# Side-chain swaps in a minibinder designed against sporulation protein YabP

The target is sporulation protein YabP from Bacilli.

Target sequence: MTIHQESARYTISSGDHLVTVRNRKRMDMTSVKSIERFDQEEFYVNTSQGHLLIRGEELRIVHLDVDKGLLTLEGEVKQFQYDESESGLSKSFLHKLFG

Starting binder sequence: SESERINREMRRRVVEAVRAAGGDPEALRAALRRIFEEYARELGAKGVDPKQIENMFLIVQFNLGSKDLGPNAARAMQTISNTRKQFVREVLQQ

The two are predicted to dock like this:
Amino acid sequence: MTIHQESARYTISSGDHLVTVRNRKRMDMTSVKSIERFDQEEFYVNTSQGHLLIRGEELRIVHLDVDKGLLTLEGEVKQFQYDESESGLSKSFLHKLFG
Amino acid sequence: SESERINREMRRRVVEAVRAAGGDPEALRAALRRIFEEYARELGAKGVDPKQIENMFLIVQFNLGSKDLGPNAARAMQTISNTRKQFVREVLQQ
Repeated sequence: MTIHQESARYTISSGDHLVTVRNRKRMDMTSVKSIERFDQEEFYVNTSQGHLLIRGEELRIVHLDVDKGLLTLEGEVKQFQYDESESGLSKSFLHKLFG
Repeated sequence: SESERINREMRRRVVEAVRAAGGDPEALRAALRRIFEEYARELGAKGVDPKQIENMFLIVQFNLGSKDLGPNAARAMQTISNTRKQFVREVLQQ
């Protein structure tokens, strides 16, 4: 008797944005729309939930699925945060003072 | 940065190639092969390893939007993807 079709229910939801950080050495994420900047110390990634800034060392892409919007990074992950710098006043003010 | 410049330039050239091909997949494939060869040569001369060159081309493809590719965007994207995969297999992994 097969009482479970639950394996299909536990597949990933196509709408969710998920970020998994494993041992600070591997970072997997879903719902990636574009990668706007990358180098070995920084990735700036546009996701369904906003721009994600990732900082670290020796960062590299080990997998990018363009159809599913899946991105896997490896390296040393030091920091990641969702970027809210789109506050125009704050950015414009700082540029004027320091620029 | 250098990677941002190359990414932007490659995207522009890919869009131009799609437009110039006018829906002809063989013309598009040939143009894409030349683009990939030119940038692979430039990046290789700068010491970028083949896996990172492959990743650069993946990012270029990923950052393309369907509206950039015109009325045949799905077909163009398929040709871009297939041509990139073939280039990687034949040139970068050899």

All structures and effects on binding described here are computed rather than measured.

## Helix 3 and the target strands

The first mutant swaps binder phenylalanine 62 to leucine. Phe62, on helix 3, lies against a largely nonpolar target patch formed by Val32, Lys33, Ser34, Ile35, Leu64, Val66 and Gly69. Predicted affinity drops sharply, and the starting design is kept. The mutant cannot be placed reliably on the target, so its contacts are unknown. In this design, the interface may depend on the broad surface that the ring covers.

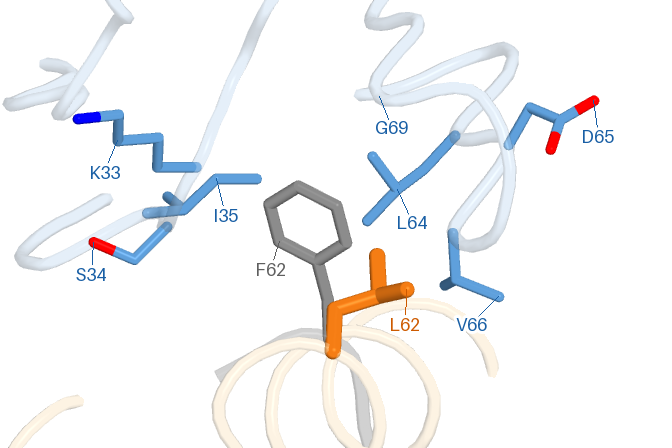
Phenylalanine 62 to leucine is laid onto the earlier pose near target Lys33, Ile35, Leu64 and Val66, with the old side chain gray, the new one orange and target residues blue. The close-ups each come from a single predicted structure, whose polar contacts are dashed; a bond that most other predictions lack is treated as absent in the text.

Swapping binder phenylalanine 62 to tyrosine adds a hydroxyl to the ring that covers the same patch. The modelled hold on the target is about the same, and Phe62 stays. The binder adopts a different pose, with Tyr62 against target Ile35, Phe38, Ile61 and Leu64. The hydroxyl may fit poorly in the original site, while the ring finds comparable nonpolar surface nearby.

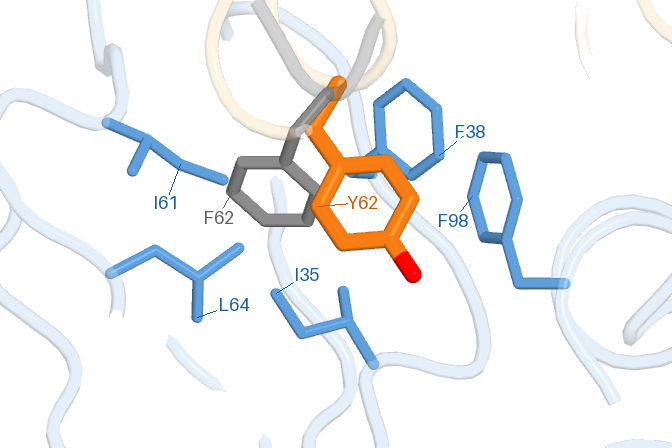
Phenylalanine 62 to tyrosine is shown with the old binder laid onto the new pose, beside target Ile35, Phe38, Ile61 and Leu64.

Also on helix 3, the next mutant changes binder asparagine 55 to isoleucine. Asn55 rests on target Ile61 and hydrogen bonds to its backbone. The prediction places this mutant far above the starting design, making it the best design so far. Ile55 gives up the hydrogen bond but still lies against Ile61. Binder Leu58 gains contact with target Val66, while binder Ser3 and Met56 leave target Phe38 and binder Ile59 leaves target Ile35. A branched hydrocarbon probably suits Ile61 better than an amide, which must shed water to make its bond.

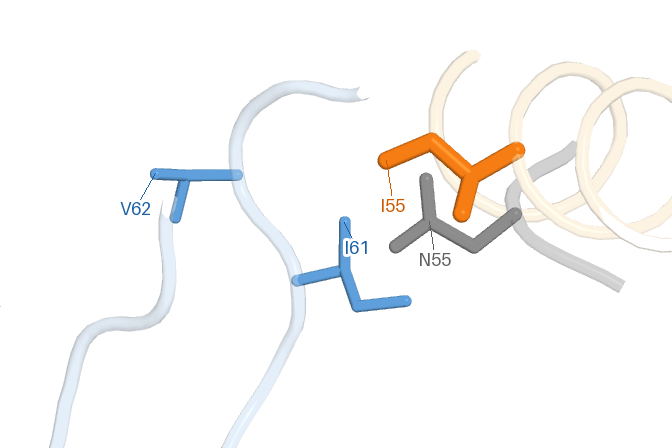
Asparagine 55 to isoleucine is shown beside target Ile61 and Val62.

## The binder's amino terminus and target Arg37 to Asp39

With Ile55 in place, binder glutamate 4 is swapped to glutamine. Glu4, on helix 1, touches target Arg37 and Phe38, forming a salt bridge with the former and a hydrogen bond to the backbone of the latter. It also sits near the like charge of target Asp39. The mutant is predicted to be a worse binder and is set aside. Gln4 retains the packing and the hydrogen bond, which suggests that losing the salt bridge costs more than is gained by relieving the repulsion.

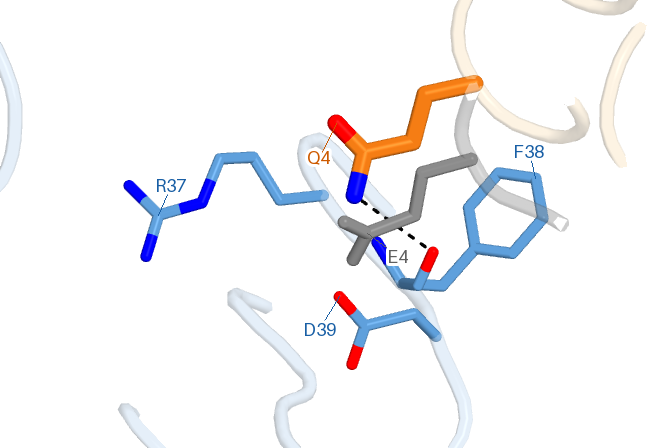
Glutamate 4 to glutamine is shown with target Arg37, Phe38 and Asp39.

A double mutant changes binder serine 1 to phenylalanine and glutamate 4 to glycine. Ser1, in the terminal loop, only grazes target Phe38 and Asp39, while Glu4 engages Arg37 and Phe38. Computed binding is diminished, and neither swap is kept. Phe1 finds no lasting contact, and Gly4 makes only a hydrogen bond between its backbone and that of target Phe38. Binder Ser3, Met56 and Ile59 regain their starting contacts. Loss of the Glu4 side chain and glycine's tendency to loosen helices are plausible causes, although the two swaps are not separated.

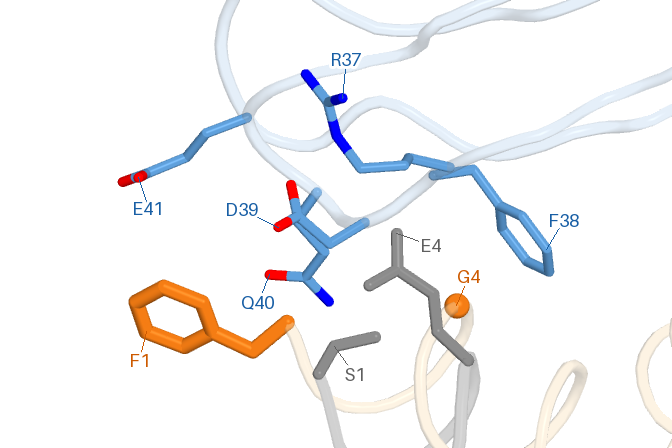
Serine 1 to phenylalanine and glutamate 4 to glycine are shown along target Arg37 to Glu41.

Swapping binder glutamate 4 to phenylalanine replaces the salt-bridge partner of target Arg37 with an uncharged ring. Predicted affinity goes up, and Phe4 is carried forward. The ring spreads across target Glu36, Arg37 and Phe38, while binder Ser1 now hydrogen bonds to the Phe38 backbone and rests against target Asp39. Like glutamine, phenylalanine avoids the repulsion from Asp39, but its broad face probably buries enough surface to outweigh the lost salt bridge.

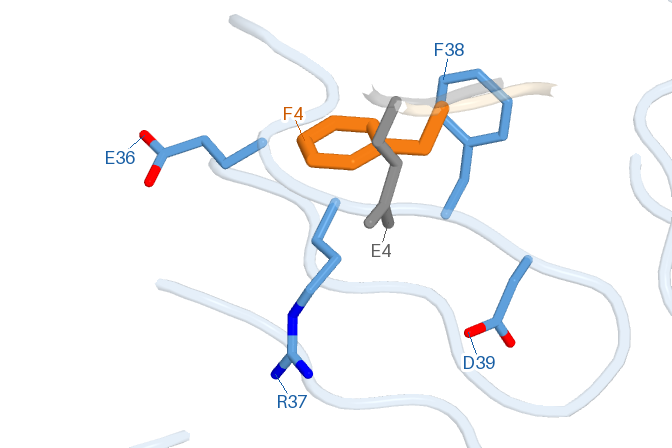
Glutamate 4 to phenylalanine is shown against target Glu36, Arg37, Phe38 and Asp39.

## The patch around target Ile35 and Leu64

In the binder carrying Phe4 and Ile55, phenylalanine 62 is swapped to threonine. Phe62 still covers target Val32 to Ile35, Leu64, Val66 and Gly69. The modelled hold becomes much looser, and the swap is dropped. No dependable bound arrangement emerges. Threonine is small, partly polar and unfavorable in helices, any of which could contribute.

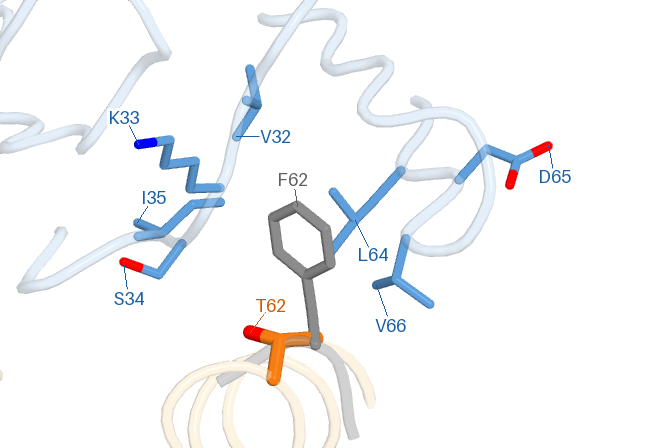
Phenylalanine 62 to threonine is shown near target Val32 to Ile35 and Leu64 to Val66.

Another mutant swaps binder phenylalanine 62 to glutamine, offering the same patch a flexible side chain that reaches farther than threonine. It is predicted to fall far below the best design so far, and Phe62 is retained. The binder's position is again uncertain. Length alone appears insufficient, perhaps because an amide is costly to bury among target Ile35, Leu64 and Val66.

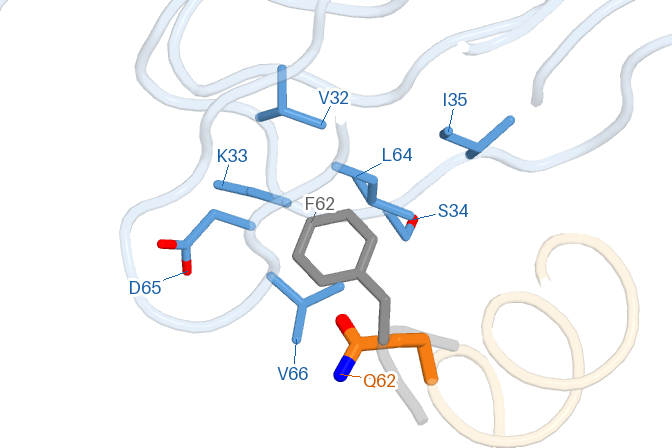
Phenylalanine 62 to glutamine is shown near target Val32 to Ile35 and Leu64 to Val66.

## Contacts around target Phe38 and Ile61

The next mutant combines two binder swaps, serine 1 to aspartate and phenylalanine 4 to valine. Ser1 bonds to the backbone of target Phe38 and touches Asp39, while Phe4 spans target Glu36 to Phe38. The result is expected to be a much worse binder and is discarded. Val4 reaches only Phe38, Asp1 scarcely meets Asp39, and binder Gln52 loses its hydrogen bond to the backbone of target Ile61. Reduced coverage and a negative charge near Asp39 may both matter, but their shares are unknown.

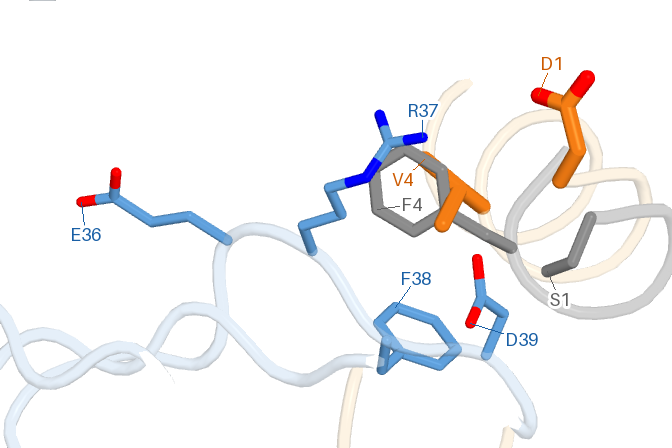
Serine 1 to aspartate and phenylalanine 4 to valine are shown with target Glu36 to Asp39.

Swapping binder phenylalanine 4 to tryptophan enlarges the ring that lies over target Glu36, Arg37 and Phe38. Computed binding is roughly preserved, and Phe4 remains. Trp4 contacts Arg37 and Phe38 but not Glu36. Binder Ser3 and Ile59 pick up target Phe38 and Ile35, respectively, while binder Leu58 loses target Leu64. Either aromatic side chain seems adequate here, with no net benefit from the extra bulk.

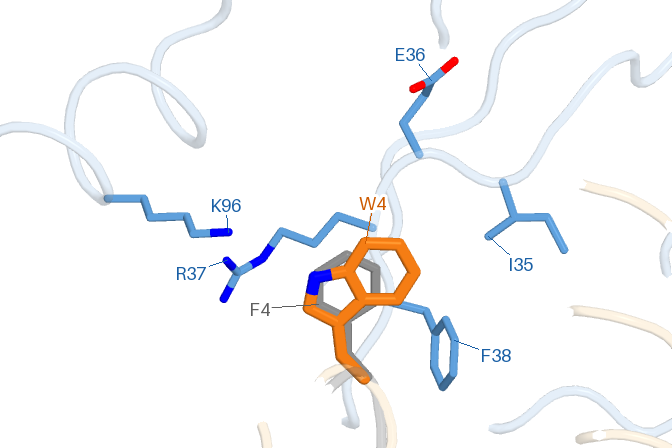
Phenylalanine 4 to tryptophan is shown with target Ile35 to Phe38 and Lys96.

On helix 3, binder glutamine 52 is swapped to phenylalanine. Gln52 hydrogen bonds to the backbone of target Ile61. Predicted affinity goes down, so Gln52 is kept. Phe52 makes no persistent contact with the target. Unlike the swap at binder position 55, this one apparently surrenders a hydrogen bond without providing nonpolar packing in return.

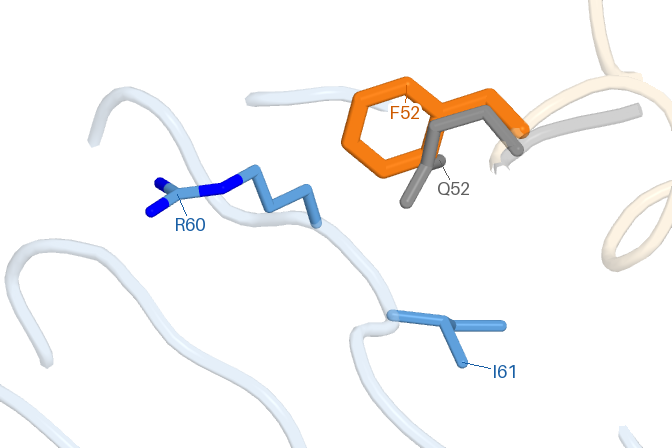
Glutamine 52 to phenylalanine is shown beside target Arg60 and Ile61.

On helix 1, swapping binder asparagine 7 to serine shortens a side chain that leans on target Phe38. The modelled hold is neither appreciably tighter nor looser, and Asn7 stays. Ser7 still touches Phe38, and binder Ser3 joins it there. Either small polar residue seems able to supply this contact.

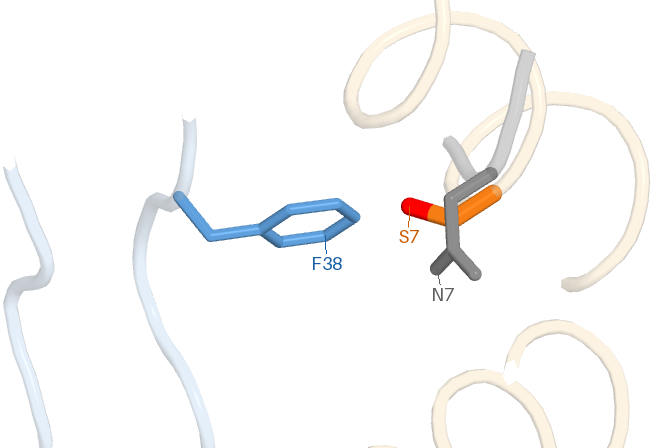
Asparagine 7 to serine is shown beside target Phe38.

## The target loop at Val66 and the neighboring strands

Two binder swaps on helix 3 come together in the next mutant, leucine 58 to lysine and phenylalanine 62 to leucine. Leu58 lies against target Leu64 and Val66, which Phe62 also touches along with Val32 to Ile35 and Gly69. The prediction puts the pair above the best design so far, and both swaps are carried forward.

Lys58 maintains contact with Leu64 and Val66, presumably through its hydrocarbon stem, and adds a hydrogen bond to the Leu64 backbone. Leu62 covers the old patch except for Val32 and Gly69. Elsewhere, binder Gln61 meets target Val66, and binder Lys85, on helix 4, forms a salt bridge with target Asp67.

Leu62 alone causes a large predicted loss in the starting design, so its effect appears to depend on context. Added support from Lys58, Ile55 or Phe4 may make the ring at position 62 dispensable. Neither new swap is tested alone in this background, so the gain belongs to the pair.

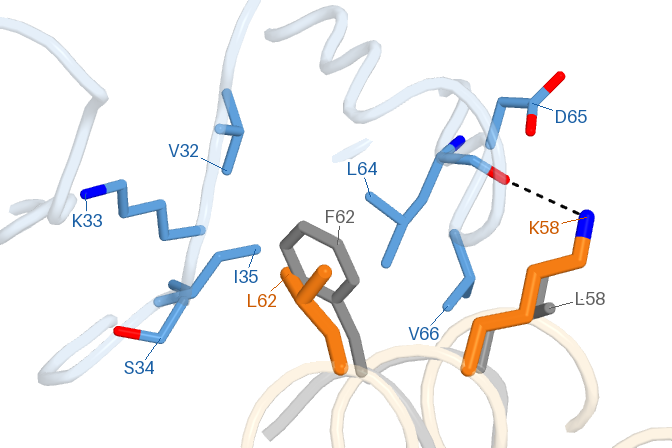
Leucine 58 to lysine and phenylalanine 62 to leucine are shown with target Val32 to Ile35 and Leu64 to Val66.

With Lys58 present, swapping binder phenylalanine 4 to glutamate and leucine 62 to phenylalanine restores two starting residues. Phe4 covers target Glu36 to Phe38, and Leu62 covers target Lys33 to Ile35, Leu64 and Val66. This mutant is predicted to be a worse binder and is not adopted. Phe62 again reaches target Val32 and Gly69. Glu4 recovers its salt bridge and hydrogen bond, along with its closeness to the like charge of target Asp39. Binder Ser1 trades its Phe38 backbone bond and Asp39 packing for a hydrogen bond to Asp39, and binder Gln61 leaves target Val66. The earlier single swap at position 4 suggests that Glu4 contributes to the loss, leaving open whether leucine or phenylalanine is preferable at 62.

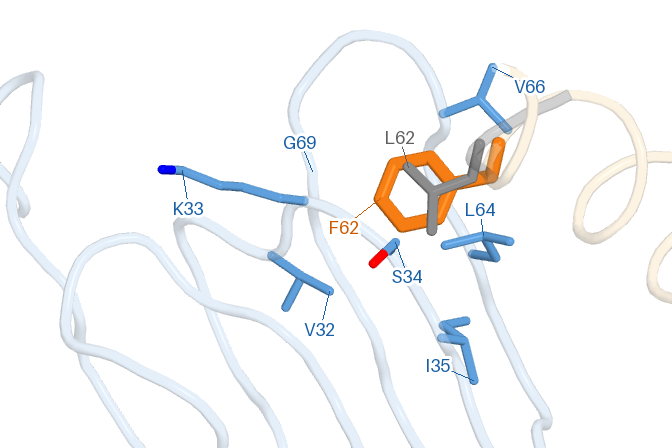
Leucine 62 to phenylalanine is shown with target Val32 to Ile35, Leu64, Val66 and Gly69.

Another mutant changes binder serine 1 to methionine and leucine 62 to glycine. Ser1 engages the target's Phe38 backbone and Asp39, while Leu62 occupies the patch around target Ile35 and Leu64. Computed binding is greatly diminished, and both swaps are dropped. The modelled complex is too uncertain to assign contacts. Glycine would leave the patch uncovered and could weaken helix 3, although an effect of Met1 cannot be excluded.

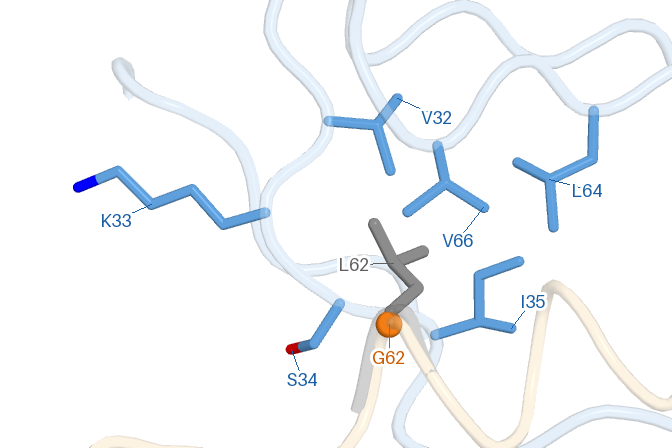
Leucine 62 to glycine is laid onto the earlier pose near target Val32 to Ile35, Leu64 and Val66.

Swapping binder asparagine 7 to tryptophan and asparagine 63 to isoleucine replaces two amides with hydrophobic groups. Asn7 touches target Phe38, while Asn63, on helix 3, rests on target Ser34 and hydrogen bonds to the Ile35 backbone. Predicted affinity falls steeply, and neither swap is kept. No trustworthy pose is available to explain the result. The isoleucine side chain cannot form a hydrogen bond, and tryptophan may crowd Phe38, so either or both could be responsible.

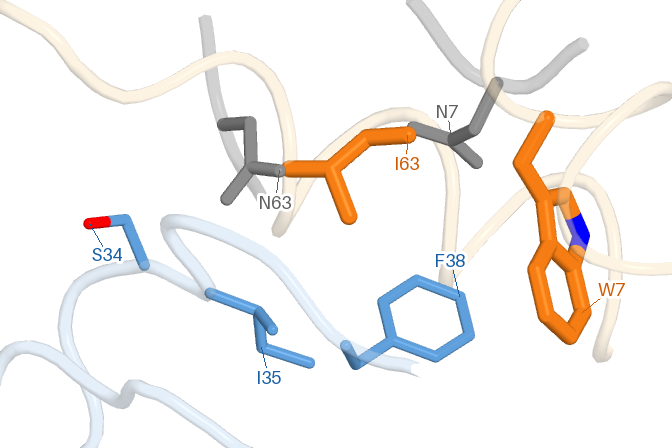
Asparagine 7 to tryptophan and asparagine 63 to isoleucine are shown with target Ser34, Ile35 and Phe38.

## The whole interface

The best design overall carries glutamate 4 to phenylalanine, asparagine 55 to isoleucine, leucine 58 to lysine and phenylalanine 62 to leucine. It is predicted to bind far better than the starting design, and its interface is modelled with confidence.

Final binder sequence: SESFRINREMRRRVVEAVRAAGGDPEALRAALRRIFEEYARELGAKGVDPKQIEIMFKIVQLNLGSKDLGPNAARAMQTISNTRKQFVREVLQQ

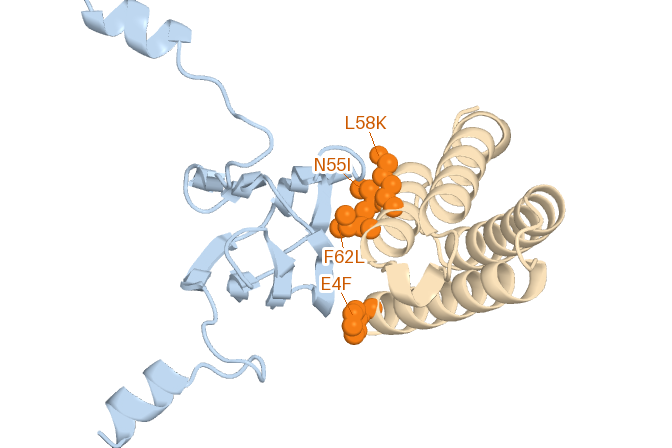
The whole complex is shown with the target pale blue, the binder pale orange and the side chains that differ from the start as orange spheres.

The predictions favor a binder that covers two YabP strands with nonpolar side chains while hydrogen bonding to their backbones. On helix 3, they favor isoleucine over asparagine at position 55, against target Ile61 and Val62, with binder Ile59 bridging target Phe38 and Ile61. Position 62 calls for a sizeable hydrophobic side chain over target Ile35, Leu64 and Val66. Phenylalanine serves, as does leucine when accompanied by Phe4, Ile55 and Lys58, whereas tyrosine changes the pose without a gain. On helix 1, they favor an aromatic ring at position 4 over target Arg37 and Phe38.

Around these contacts, the favored design uses binder Ser1, Gln52, Lys58 and Asn63 to reach the target backbone at Phe38, Ile61, Leu64 and Ile35, respectively, and binder Lys85 to pair with target Asp67. Of these binder residues, only Gln52 is tested by a single swap.

The predictions argue against threonine or glutamine at binder position 62, glutamine at 4 and phenylalanine at 52. They also disfavor glycine at 62, small side chains at 4, replacement of Ser1, and Trp7 with Ile63, although that evidence comes only from double mutants.